# A nanobody on the surface of a Streptomyces phosphatase

The surface covered by this nanobody was made mostly of loops, with a little strand and helix, and it mixed hydrophobic side chains with charged ones and exposed backbone. It belonged to a PP2C family protein-serine/threonine phosphatase from Streptomyces, of which the sequence here may be a single domain.

The target sequence: MRFTLGDSVGKGLQAAAAAEEASALVRREAGRGLPPGEVLGRLNTALAGASPSMDPVFCSALHGVAEIGEGPGCRLTVRLANAGHLPALVVRSDGRLERLYPTGPLAGILPGAEFGTAGSVLEEGDLLLCYTDGLLDAQCEGGRLGEGPVVAAARAHAGRPPEELVGALARTLSAPGVMACDDVAVLALRPAAA

The starting nanobody, a VHH of 117 residues: QVQLQESGGGLVEAGGSLRLSCLGSGLFSRFHHVGWFRQAPGKEREFVASIRSYTGTTNYADSVKGRFTISRDNAKNTVYLQMSSLKPEDTAVYYCAGFKYGEPPVWGQGTQVTVSS

In silico complex, binder last:
């Protein structure tokens, strides 16, 4: 299973068009079975080639593959490349939090950039959480919500069904005095029970 | 309306150092990324360095890596570019830019850096 999350930066309508083209490109290259780093490398090349010298267009993105692993119990092997996006959060069933940090720069700003692969093995009860900056940006006028509530929710729901964590984050965004200023995307992956 | 104000440019000898500043109201609360770009005469504007508002994560162009440092002071709403080991090829107008996802970039007016041999 392949997954992608990202945000694009740049100028107005041109940035929106570039984001749509970037999404289509990622889907196409992933459909060819390329490693995550190569998918983001193709994205980087396309964005760098499409950017006018006066109007840079670039994006943060992560792209990964999750595969059922061998061994006892339910396992999910995750490999991902991360072009300047927020770290993916590994929530262990015992409450430990681990981060899969960026493996390369923002896509489109450095021609010829290469992207590494980070990985983790998720055991039963573990969760991979990925999200966009829109989650952290809530309360734009009063300051940002930030990472604190996301980390707190992740710890509180360690080992529980991922739907409960996603629901808790959604309730946080709907709380009195909280205002989402931009689109929010959240992805939660877990090993399926055998 | 957000305005970005660069300062600190000037004439400096090769091997010298210079610190640029970019001031903007709400700089880190309004933008996901703040960065520096430069444009030499007859060339396209190129990326120099950026800092991610949430994490403080930095990125650098290969040509300046190890010589330039981007940093921030949240209390002063200021981003800095510390330039050291300057070369004549660093001569350019340096622009501060703020980037918010889904919006056009906000550019400063630029500050001239001239590196003499």

All the structures and binding effects that follow, however plausible, were computed and not measured. Residues are numbered sequentially along each chain, without an antibody numbering scheme. At each step, a script made one or more substitutions in the best design so far, the incumbent, and the variant was compared with it.

## The Pro56 patch and the CDR2 contacts

The first step was P105I, and predicted affinity increased. The binder's Pro105, in CDR3, had made no lasting contact, whereas isoleucine rested against the target's Val9, Pro56 and Phe58. The binder's framework Phe37 also reached Phe58, although its Phe99 lost touch with Pro56. A branched hydrocarbon side chain probably helped by covering more of this nonpolar patch, and Ile105 was carried forward.

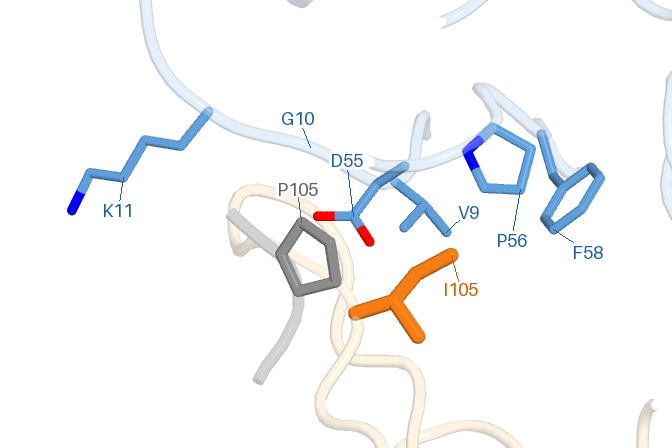
P105I beside the target's Val9, Pro56 and Phe58, with the old side chain in gray, the new one in orange and target residues in blue. Only one of the repeated predictions is pictured each time, with dashes for its possible hydrogen bonds; only those that persist from model to model count as bonds in the text.

Next came Y54R+I105P, which underperformed badly in silico. In CDR2, Tyr54 had lain against the target's Asp133, Leu136, Asp137 and Arg144, hydrogen-bonding to the last two. Arginine kept Leu136 and formed a salt bridge with Asp137, but brought its positive charge close to Arg144. Meanwhile the restored proline touched only the target's Asp55, giving up the hydrophobic patch. Either substitution could have contributed, and the incumbent stayed.

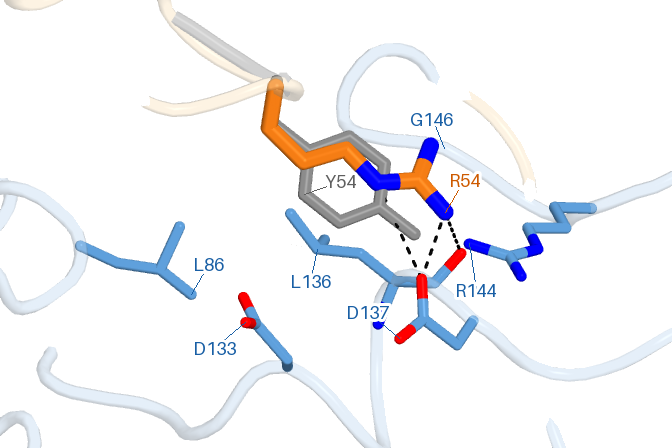
Y54R among the target's Asp133, Leu136, Asp137 and Arg144.

With T57I, the nanobody was more likely to bind, by the model. Thr57 in CDR2 had no stable partner, but isoleucine settled against the target's Tyr101 and Pro102, and the binder's Arg52 gained contact with the target's His85. Aromatic and proline rings both offer nonpolar faces, which plausibly suited the larger, more hydrophobic side chain. Ile57 joined Ile105 in the new incumbent.

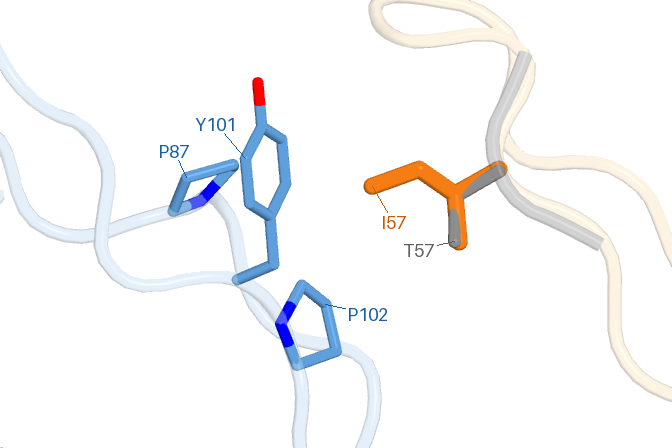
T57I near the target's Pro87, Tyr101 and Pro102.

I105A was predicted to be severely damaging, and was dropped. Alanine held none of isoleucine's contacts with the target's Val9, Pro56 and Phe58. The binder's Trp107 picked up Pro56, but its Phe37 left Phe58, its Arg52 left His85, and its Phe28 lost a backbone hydrogen bond to the target's Arg144. A methyl group was apparently too small to fill the space, and the distant losses suggested that the whole binder had shifted a little.

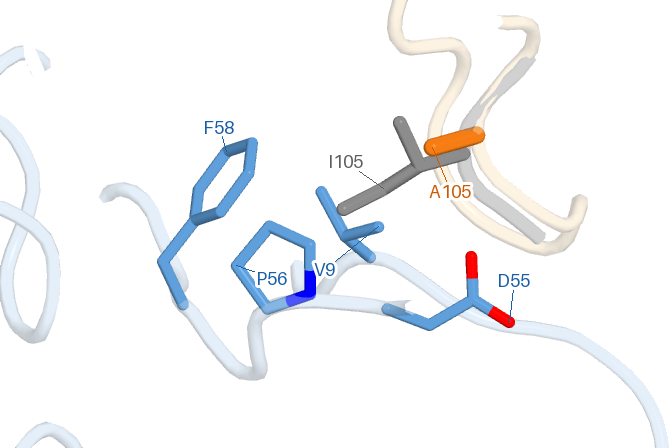
I105A facing the target's Val9, Pro56 and Phe58.

## CDR3 along the Asp7 strand

Y101S, in the binder's CDR3, was predicted to be tolerated, with no real gain or loss. The tyrosine had touched the target's Asp7, Ser8, Val9, Ser60 and Asp133, and hydrogen-bonded to Ser60. Serine retained only Asp7, while elsewhere the binder's Ile57 reached the target's Pro87. The contacts did not readily explain why so large a loss cost so little, a reminder that a well-connected residue need not be essential. The incumbent kept its tyrosine.

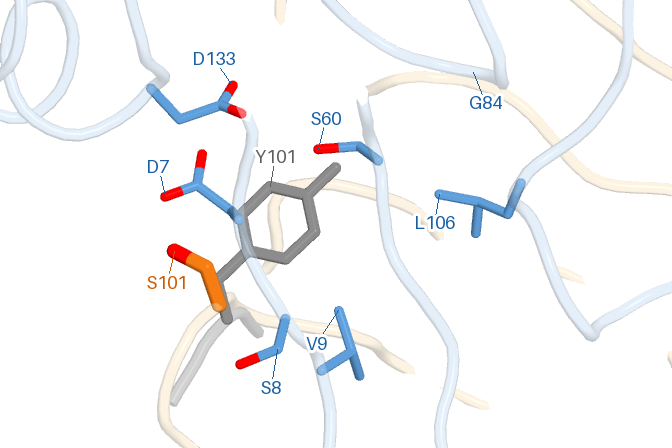
The binder's Y101S with the target's Asp7, Ser8, Val9, Ser60 and Asp133.

One position along, G102Q left predicted affinity essentially unchanged. The binder's glycine had made a backbone-to-backbone hydrogen bond with the target's Ser8. Glutamine preserved it and added a hydrogen bond to Asp7. Polar groups must give up water to pair with each other, which may be why the addition brought no net benefit. Glycine remained.

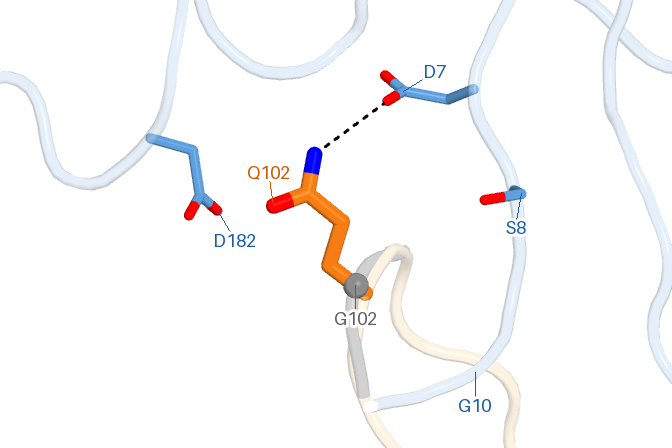
The binder's G102Q beside the target's Asp7, Ser8, Gly10 and Asp182.

## The Phe58 cluster and the acidic residues

At the step that introduced F99E, predicted affinity decreased sharply. Phe99 in CDR3 had been nestled among the target's Val9, Phe58, Leu106 and Ile109. With glutamate, the model could not place the nanobody reliably, so there were no new contacts to interpret. The likely reason was that an aromatic ring had been exchanged for a charge in a hydrophobic site that offered it no partner.

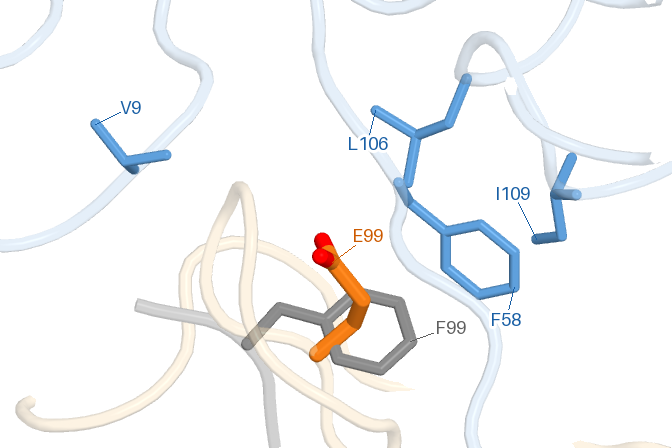
F99E with the target's Val9, Phe58, Leu106 and Ile109.

F99T+I105L was also far less likely to bind, by the model. The substitutions replaced both CDR3 residues that lay against the target's Val9 and Phe58, and again no dependable binding arrangement emerged. Threonine is much smaller and more polar than phenylalanine, while leucine matches isoleucine in size but branches differently. The first looked the harsher change, but leucine was never tested alone, so their effects could not be separated. Neither was kept.

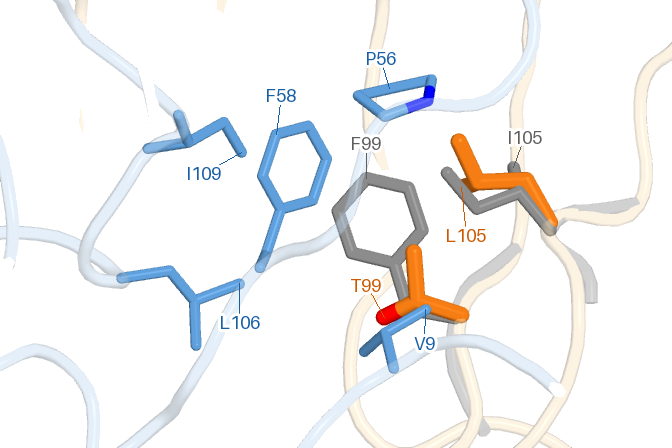
F99T+I105L, laid onto the earlier design's pose, with the target's Val9, Pro56, Phe58, Leu106 and Ile109.

The pair Y54D+Y101R was expected to hurt. The binder's Tyr54 had touched the target's Leu136, Asp137 and Arg144, with hydrogen bonds to both backbone and side chains. Aspartate surrendered these and sat near the like-charged Asp133. Arg101 traded most of its tyrosine's contacts for a salt bridge with the target's Asp7, contact with Asp182 and a hydrogen bond to the Asp183 backbone. The binder's Phe28 and Ser29 also lost their backbone bonds to Arg144, and its Glu44 left the target's Ser53. Since position 101 had tolerated serine, position 54 was the likelier source of the decline, though this remained an inference. The incumbent stood.

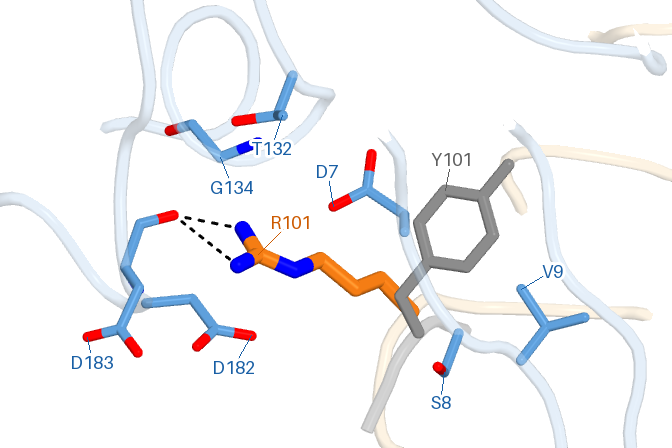
The Y101R substitution of this pair, near the target's Asp7, Asp182 and Asp183.

Even the conservative F99Y underperformed in silico, and was set aside. Tyrosine still met the target's Val9, Phe58 and Leu106, but no longer Ile109, and its hydroxyl found no hydrogen bond with the target. Taken with the glutamate and threonine variants, this suggested a site that preferred a large, wholly nonpolar side chain.

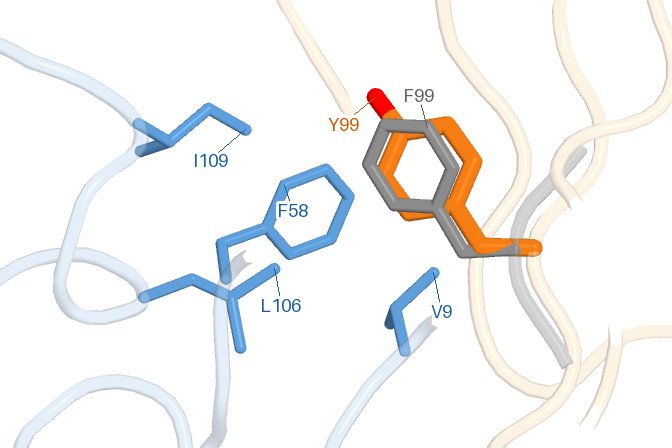
F99Y among the target's Val9, Phe58, Leu106 and Ile109.

Y101N+G102R performed about level with the incumbent in silico. Asn101 gave up the tyrosine's contacts with the target's Ser8, Val9 and Ser60, but hydrogen-bonded to Asp7 and Asp133. Arg102 kept the backbone bond to Ser8 and formed salt bridges with Asp7 and Asp182, while the binder's Ile105 slipped away from Val9. Gains and losses may have cancelled, or these charge pairs may have been worth little. Neither substitution was adopted.

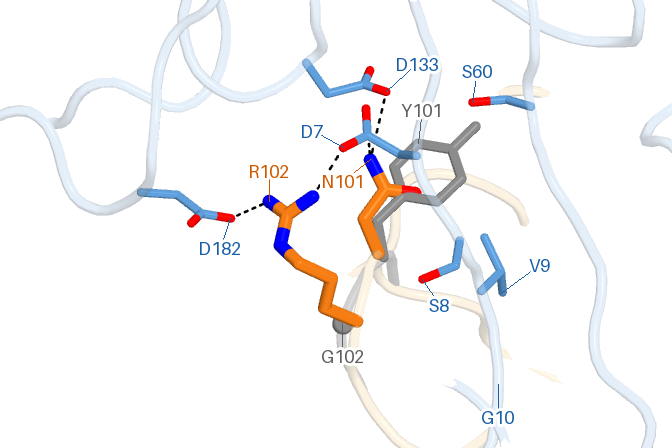
Y101N+G102R with the target's Asp7, Ser8, Ser60, Asp133 and Asp182.

## The Gly84 loop and the rim of the interface

R52W+E103S was expected to hurt a great deal. Arg52 in CDR2 had hydrogen-bonded to the backbone of the target's Gly84, touched His85 and Leu86, and formed a salt bridge with Asp133. Tryptophan kept only Leu86. The binder's His32 and His33 made new hydrogen bonds to Asp133 and Gly84 respectively, but its Tyr54 lost its bonds to the Leu136 and Asp137 backbone, and its Phe28 lost Arg144. Ser103 in CDR3 preserved glutamate's backbone bond with the target's Gly10. That pointed tentatively to the bulky tryptophan as a poor fit in a polar site, and the pair was discarded.

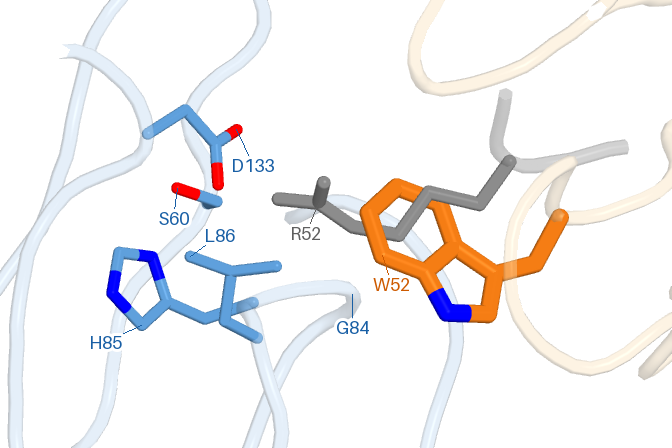
The R52W substitution of this pair, beside the target's Gly84, His85, Leu86 and Asp133.

R52Q+P104D was predicted to be advantageous. Glutamine gave up the salt bridge with the target's Asp133, but hydrogen-bonded to the backbone of both Gly84 and His85. In CDR3, where Pro104 had leaned on the target's Lys11, aspartate bonded to that residue's backbone. The binder's His33 gained a hydrogen bond to Gly84, and its Tyr54 reached Leu86 while losing its close fit against Asp137; Phe28 lost its bond to Arg144. Better pairing with the target's backbone may have driven the gain, but neither substitution could be credited alone. Both entered the incumbent.

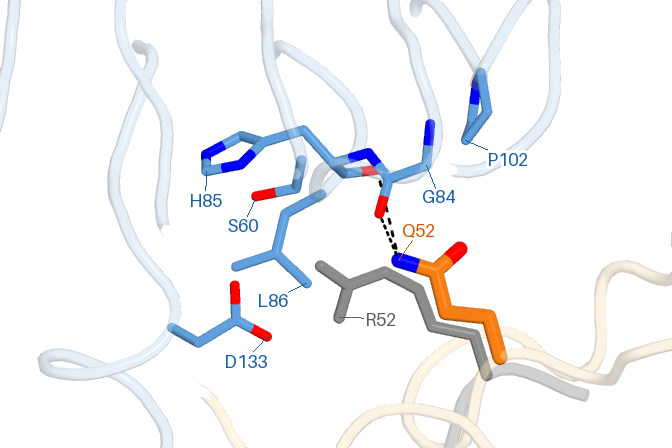
The R52Q substitution of this pair, with the target's Gly84, His85, Leu86 and Asp133.

After Q52N, predicted affinity decreased. Asparagine carries the same amide on a side chain one methylene shorter, and it only grazed the target's Gly84, without glutamine's hydrogen bonds to Gly84 and His85. Reach therefore seemed to matter as well as chemistry, and glutamine was retained.

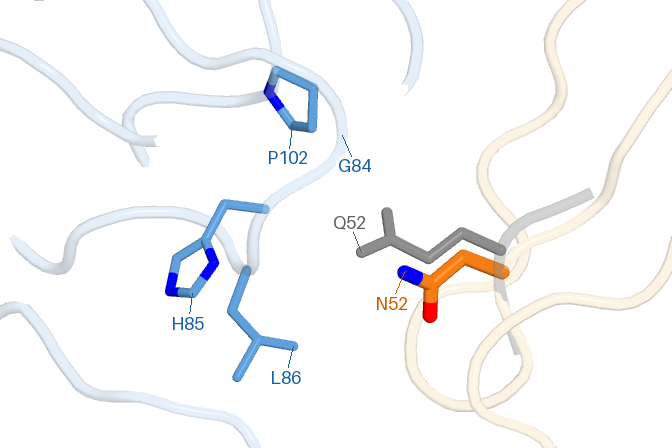
Q52N facing the target's Gly84, His85 and Leu86.

F28Q, in CDR1, was predicted to be neutral. By this stage the binder's Phe28 had no persistent contact with the target, and glutamine merely brushed Arg144. The side chain apparently lay too far from the interface to matter much, so the incumbent was unchanged.

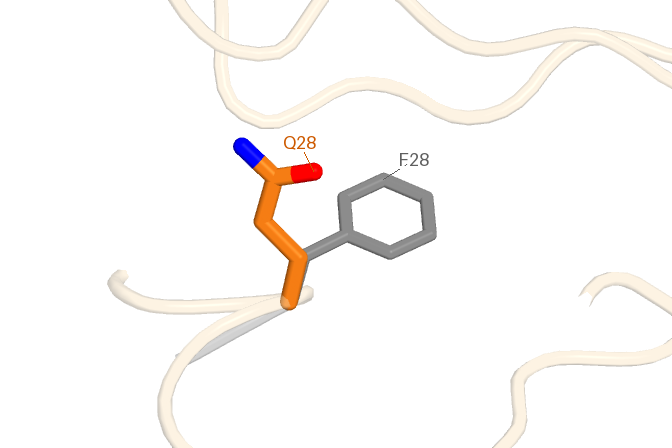
F28Q, with no target residue close enough to be drawn.

## The assembled interface

The best design overall carried R52Q+T57I+P104D+P105I. It far outperformed the starting nanobody in silico, and its interface was modelled with confidence.

Its sequence: QVQLQESGGGLVEAGGSLRLSCLGSGLFSRFHHVGWFRQAPGKEREFVASIQSYTGITNYADSVKGRFTISRDNAKNTVYLQMSSLKPEDTAVYYCAGFKYGEDIVWGQGTQVTVSS

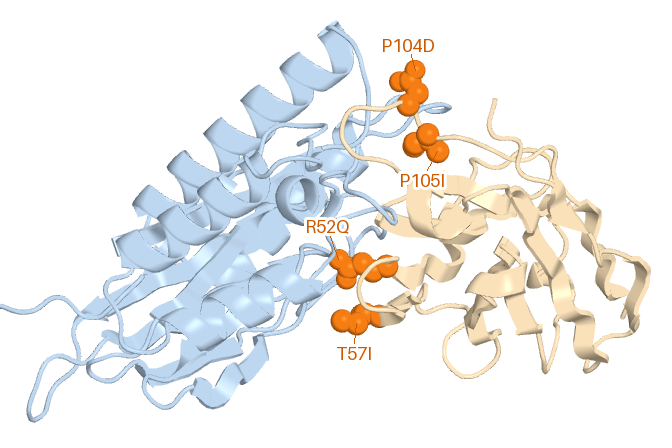
The whole final complex, with the target in pale blue, the binder in pale orange and the side chains that differ from the start as orange spheres.

Above all, the predictions favored close nonpolar cover of the target's Val9, Pro56, Phe58 and Ile109. That meant phenylalanine at binder position 99 and isoleucine at 105, with the framework's Phe37 and Phe47 alongside. They also favored isoleucine at 57, against the target's Tyr101 and Pro102.

On the polar side, they favored glutamine at binder position 52, long enough to reach the Gly84 and His85 backbone, together with aspartate at 104. Tyrosine at 54, spanning the target's Leu136, Asp137 and Arg144, appeared worth keeping, although it was only ever replaced alongside another residue. Binder positions 28, 101 and 102 tolerated polar substitutions without predicted gain.

The predictions argued against polarity or charge at binder position 99, alanine or proline at 105, and a shorter amide at 52. Less directly, they argued against tryptophan at 52 and either charge at 54, where the target had a like charge waiting for each.